The target is a protein from Ignicoccus, annotated as dihydroorotate dehydrogenase. The site addressed by this nanobody spans helices, strands and the loops beside them.

Target sequence: MIIISTLPNREDAKKIARTLVEKRLVACAWVLGEIQSFYIWKDQLQEDEETVLVLKVPKEKASEAINELRNLHPYEVPEIIAVEADYVLPEYLKWAKEVCEK

Starting nanobody: EVQLVESGGGLVQPGGSLRLSCVGSGRTSSIKAVGWYRQAPGQEPEFLARILGESVTLYADSVKGRFTISRDLAKSTVYLQMDYLKPEDTAVYYCNAYTGRGSGQAWGQGTQVTVSS

Co-folded model of the target and the binder:
């Protein structure tokens, strides 16, 4: 699975990424450069600069990874979206499952 | 809503220590990450430390090794232990928490720390 979230800054995103990989809750994490986000919060348009976090995790670990991500996330109501992959290279999937089983 | 109140500031000699407290009230269960910042007159606010979840911490390079952030979840309180204080640490110290997504933040009123002989 791929899990997508947005963080208020790069430093928080990097710390969360490191923590989740070290705990073996995710196989790999990307911290992507700053984005501009637009959304409504309490009936007001918000415009934020945020950092994207992308997690690659076996389906079997997804719930645990999401729970820990939510626990560490600095926002009260964080964006956390999980997407199932139609295809994963078999050798990559095997590696990802093995890393998260330890 | 969430309210934050800082305390523990004061006057201290160089090399001394202070422990700041950030006490949350209101909807305290919604307080997630708590950060400490400081601002000297005429300067931009400076990030110092943040605690994520229960015990995951990060620090600015300028204070790493001298400042320690911690929290007591039962008391809805976050602490900043400041050791080996220098005159350059003189500032108003603020804590904050996010109360929404990004633009929603709760800030305390600030507590003055003065390091002078």
């Amino acid at each position: 699975m791929i899990i997508i979230s947005t963080l208020p800054n790069r430093e928080d995103a990097k710390k969360i990424a490191r923590t989740l990989v070290e705990k073996r809750l995710v196989a790999c994490a990307w911290v992507l450069g700053e984005i501009q986000s637009f959304y409504i919060w309490k009936d007001q348009l918000q415009e934020d600069e945020e950092t994207v976090l992308v997690l690659k995790v076996p389906k079997e670990k997804a719930s645990e990874a999401i729970n820990e991500l939510r626990n560490l996330h600095p926002y009260e109501v964080p964006e956390i979206i999980a997407v199932e992959a139609d295809y994963v290279l078999p050798e990559y999937l095997k590696w990802a499952k093995e890393v998260c089983e330890k | 809503e969430v309210q934050l109140v800082e305390s523990g500031g004061g006057l201290v000699q160089p090399g001394g220590s202070l422990r700041l407290s950030c006490v949350g009230s209101g909807r305290t269960s919604s307080i997630k990450a708590v950060g400490w910042y400081r601002q000297a007159p005429g300067q931009e606010p400076e990030f110092l430390a943040r605690i994520l979840g229960e015990s995951v911490t990060l620090y600015a390079d300028s204070v790493k090794g001298r400042f320690t952030i911690s929290r007591d979840l039962a008391k809805s309180t976050v602490y900043l232990q400041m050791d080996y204080l220098k005159p350059e640490d003189t500032a108003v110290y603020y804590c904050n928490a996010y109360t929404g997504r990004g633009s929603g933040q709760a800030w305390g009123q600030g507590t003055q720390v003065t390091v002078s002989s």

Structures and changes in binding alike come from a computational model that scores predicted interfaces, not from measurement. Numbering is sequential along each chain. Each step edits the parent, the best design so far.

In the binder's CDR3, S103 hydrogen-bonds to target Q46 and, through its backbone, to D48, so what does S103N do? Predicted affinity is about the same, and the parent stays. The asparagine rests against target W41 and Q46, and binder G100 gains a backbone bond to target V77, perhaps offsetting the lost bonds.

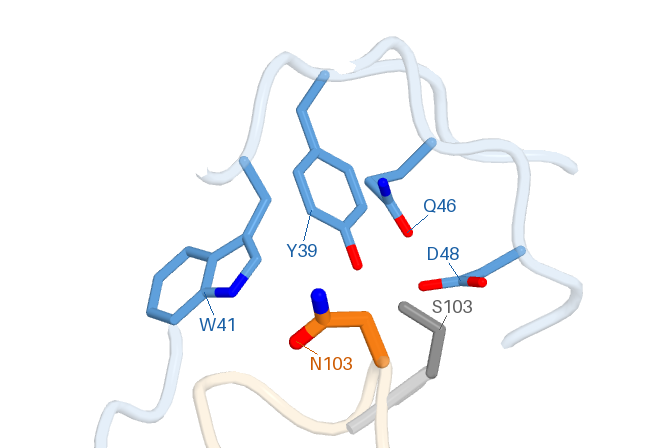
S103N beside target Y39, W41, Q46 and D48, with the old side chain gray, the new orange and target residues blue. Throughout, dashed lines are the polar contacts of just the one model drawn; some don't hold up in repeat predictions, and the text doesn't count them.

Binder K32, in CDR1, touches target P74 and bonds to the backbone of R70, H73 and Y75; how does K32R compare? It is level by the score and is not kept. Arginine retains only the P74 contact, which suggests those bonds contribute little overall.

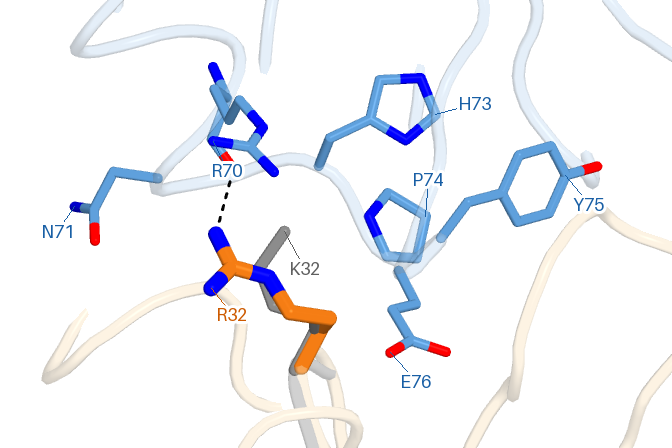
K32R near target R70, H73, P74 and Y75.

What about L52I in CDR2, where the binder's leucine lies against target K15, I16 and L72? The variant is a far poorer predicted binder. In a shifted pose, isoleucine touches target L72 and P74 but leaves K15 and I16. Branching close to the backbone probably fits this surface badly, despite the similar hydrophobicity.

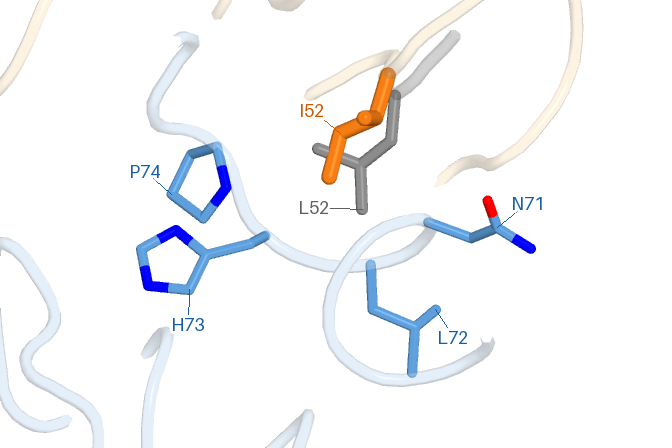
L52I near target L72 and P74, with the parent laid onto the new pose.

Binder G53 only grazes target N71 and L72, so what follows from G53T? Predicted affinity decreases sharply. Threonine presses against both, but binder L52 loses target K15, and binder K32 loses target P74 and Y75. The added bulk may push other contacts apart.

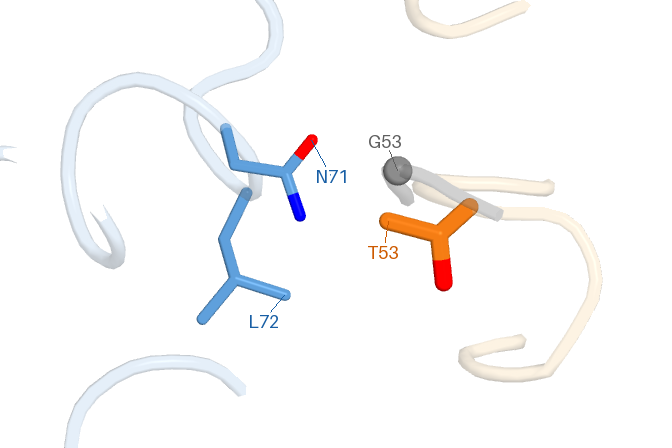
G53T beside target N71 and L72.

Suppose A33G, G53L and Y98F come together: what happens, given that binder A33 touches target P74, binder G53 skims target N71 and L72, and binder Y98 covers target P8, P74 and Y75? The result is far inferior by the score. The model cannot place it reliably, so no contacts explain the loss and no single edit can be blamed.

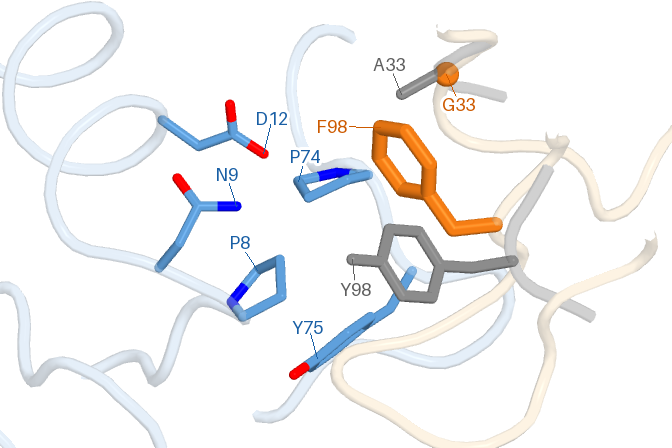
Y98F and A33G near target P8, P74 and Y75, with the variant laid onto the parent's pose.

Binder R50 forms a salt bridge with target D12, and binder T99 brushes target E76. Binder R101 pairs with target E50 and E79, hydrogen-bonds to T6 and contacts Y39 and Y75. How do R50T, T99H and R101F fare together? They make a much poorer predicted binder, again without a dependable pose. Removing positive charges that face acidic residues is a plausible cause, though the edits are not separated.

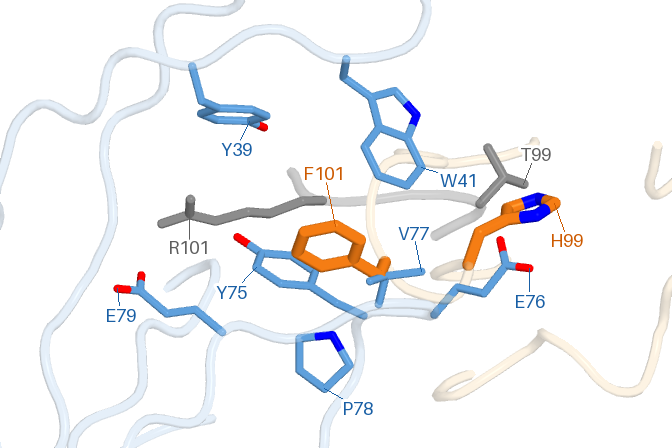
R101F and T99H near target Y39, Y75, E76 and E79, with the variant laid onto the parent's pose.

What if G53S, R101V and S103R alter the binder's glycine near target N71, its arginine paired with target E50 and E79, and its serine bonded to target Q46? Predicted affinity decreases greatly. Position 53 still makes little contact, valine meets target W41 and V77, and the new arginine bonds to the backbone of target P8 and E49. The salt bridges are not replaced, which may matter, but any of the edits could contribute.

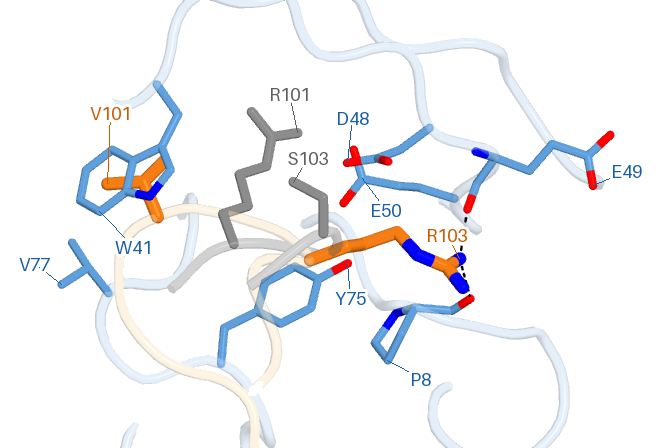
R101V and S103R among target P8, W41, E49, E50 and V77.

The parent is still the starting design, whose G102 lightly touches target Y39, D48 and Y75. What comes of G102K? Predicted affinity increases, and this becomes the parent. Lysine lies along target P8, D48 and Y75 and hydrogen-bonds to the backbone of P8 and E49, while binder G100 gains a backbone bond to target V77. A long, positive side chain likely suits this vacant, acidic space.

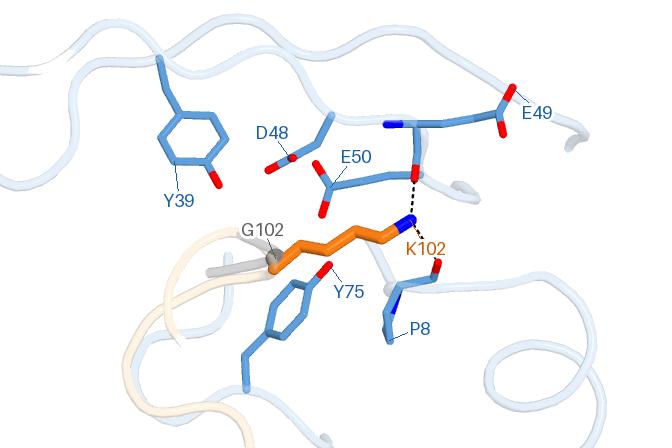
G102K among target P8, D48, E49 and Y75.

And L52Y, replacing the binder leucine that contacts target K15, I16 and L72? It is superior by the score and is carried forward. Tyrosine keeps those partners and adds packing and a hydrogen bond with target D12, while binder V56 reaches target T19. The ring seems to preserve the nonpolar fit while delivering a hydroxyl to the acid.

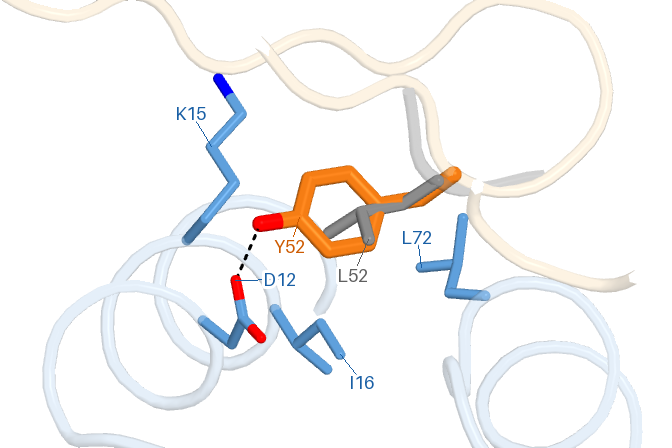
L52Y with target D12, K15, I16 and L72.

Binder K102 now bonds to the backbone of target P8 and E49; what does K102P change? Predicted affinity decreases. Proline contacts target Y39, D48, E50 and Y75 but has no charge or hydrogen-bond donor, and packing alone apparently falls short.

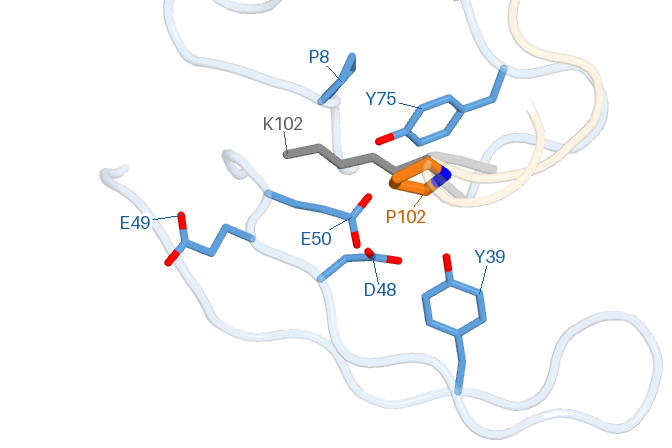
K102P among target P8, Y39, D48, E49 and Y75.

What happens when R50E replaces the binder arginine paired with target D12? The design is far inferior by the score. Its placement is uncertain, but trading a salt bridge for likely repulsion between acids would account for the loss.

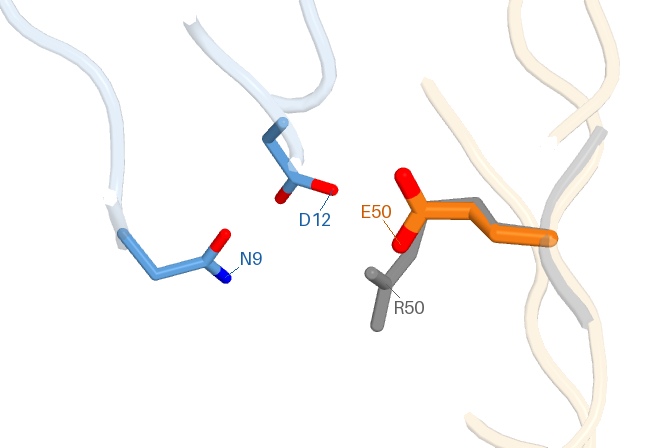
R50E near target N9 and D12, with the variant laid onto the parent's pose.

In this parent, binder L58 leans on target E11 and K15, so how does L58I do? It gives a poorer predicted binder. Isoleucine keeps only target K15, and binder R50 loses its packing against target D12. Leucine's shape probably spans this helix better.

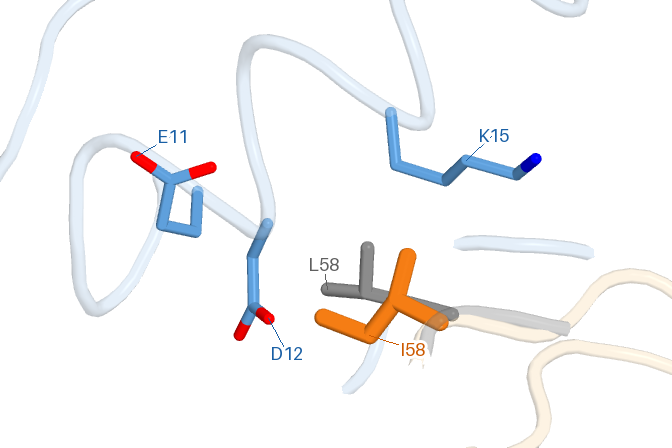
L58I beside target E11, D12 and K15.

Binder Y52 bonds to target D12 and covers K15, I16 and L72; where does Y52N lead? Predicted affinity decreases steeply. Asparagine bonds only to the backbone of target L72, and in the shifted pose CDR1 loses contacts with target P74 and E76. The new side chain appears too short and polar to bridge the helices.

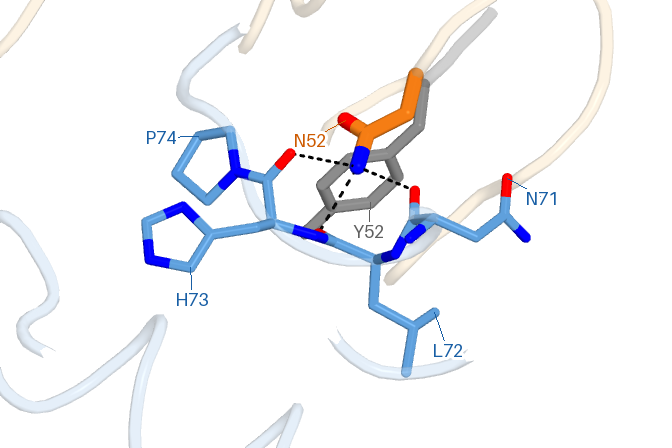
Y52N near target L72 and P74, with the parent laid onto the new pose.

Back at binder R50, which rests on target D12 and pairs with its charge, what is the effect of R50H? This is a far poorer predicted binder, and the model settles on no reliable pose. Histidine is shorter and mostly uncharged, so losing the salt bridge may be costly even without any repulsion.

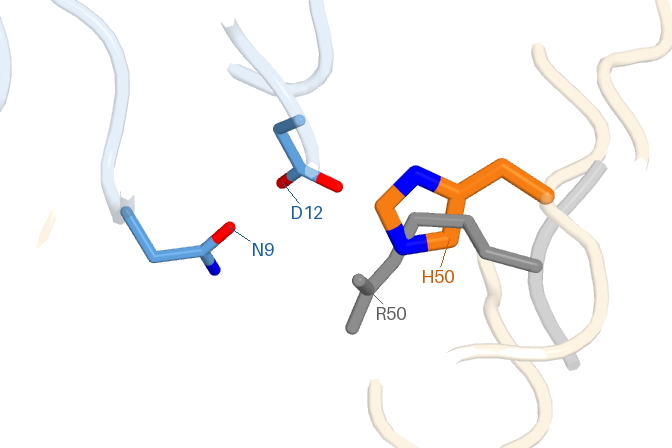
R50H near target N9 and D12.

What does G53L do alone, at the binder glycine just within reach of target N71 and L72? The variant is inferior by the score. Leucine meets target N71, and binder E54 gains a salt bridge to target K23 but approaches the target's like-charged E68. Binder Y52 and V56 lose packing with target D12 and T19, respectively. As with threonine, a side chain here seems to unsettle its neighbours.

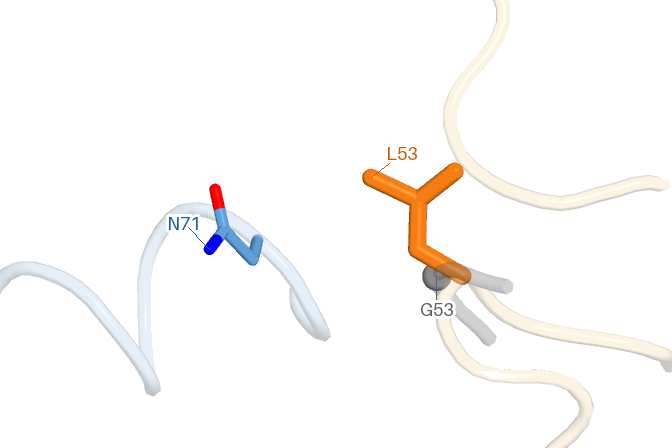
G53L beside target N71.

Binder K32 bonds to the target backbone at R70, H73 and Y75, binder S55 has no lasting contact, and binder S103 now bonds to target Y39, Q46 and D48. What do K32R, S55D and S103N do together? Predicted affinity increases, and all three edits are carried forward. Arginine keeps target P74 and the bond to the backbone of R70, although it comes close to that residue's positive charge. Aspartate finds no stable partner, while asparagine hydrogen-bonds to target Y39 and lies against Y39, W41 and Q46. The broader aromatic contact may help, but the contacts do not settle the cause. K32R and S103N are each about neutral on the starting design, and S55D is never tried alone, so the gain belongs to the combination.

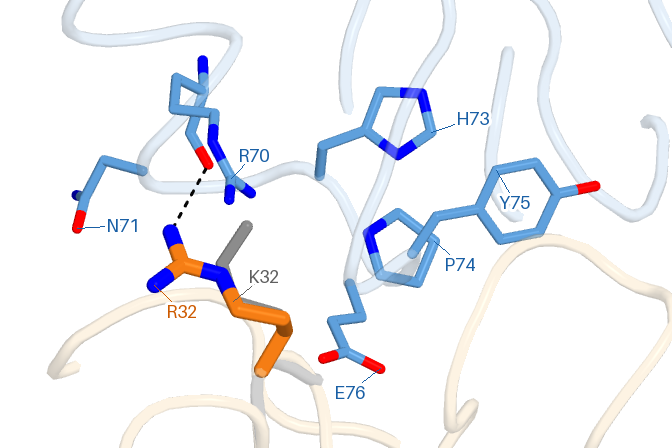
K32R near target R70, H73, P74 and Y75.

Binder Y98, in CDR3, spreads over target P8, P74 and Y75; how does Y98Q fare? By the score it is far inferior, and the parent stays. Glutamine holds only target P74. Binder G100 loses its backbone bond to target V77, binder R101 its salt bridge with target E79, and binder N103 its bond to target Y39, though it gains one to target D48. The tyrosine ring probably both covers this patch and braces the rest of the loop.

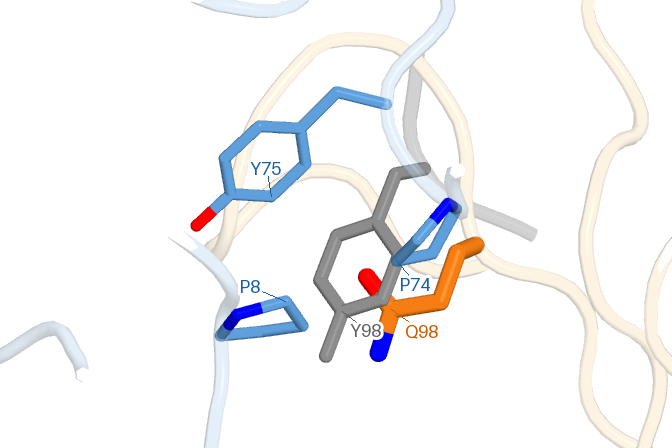
Y98Q beside target P8, P74 and Y75.

The best design overall carries K32R, L52Y, S55D, G102K and S103N. It is a far better predicted binder than the start, and its interface is modelled with confidence.

Final nanobody: EVQLVESGGGLVQPGGSLRLSCVGSGRTSSIRAVGWYRQAPGQEPEFLARIYGEDVTLYADSVKGRFTISRDLAKSTVYLQMDYLKPEDTAVYYCNAYTGRKNGQAWGQGTQVTVSS

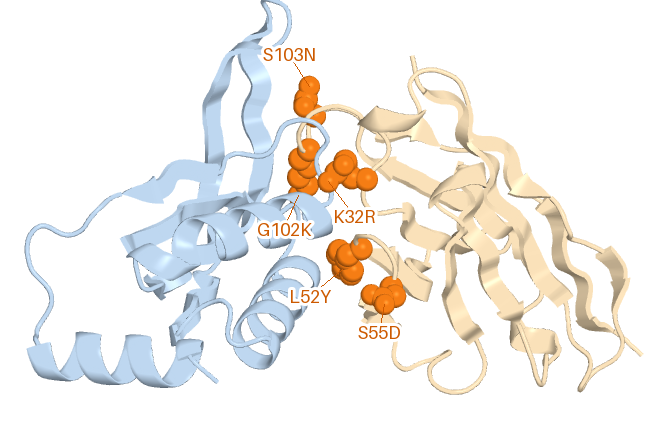
The whole final complex, with the target pale blue, the binder pale orange and the side chains that differ from the start as orange spheres.

What, then, does this target want from a binder? The predictions favor long, positive side chains facing its acidic patches: binder R50 against target D12, binder R101 between target E50 and E79, and binder K102 alongside target D48, where it can bond to the backbone of P8 and E49. Single edits support positions 50 and 102, whereas the case for R101 rests on its contacts and on combined edits.

They also favor broad rings on the nonpolar surfaces. Binder Y52 spans target K15, I16 and L72 while bonding to D12, and binder Y98 covers target P8, P74 and Y75. Nearby, leucine is preferred at binder position 58 and glycine at 53. Binder positions 32 and 103 look more forgiving, accepting lysine or arginine and serine or asparagine, respectively. The predictions weigh against removing the positive charge at binder position 50 or 102, adding bulk at 53, putting isoleucine at 52 or 58, and trading either tyrosine for a smaller amide.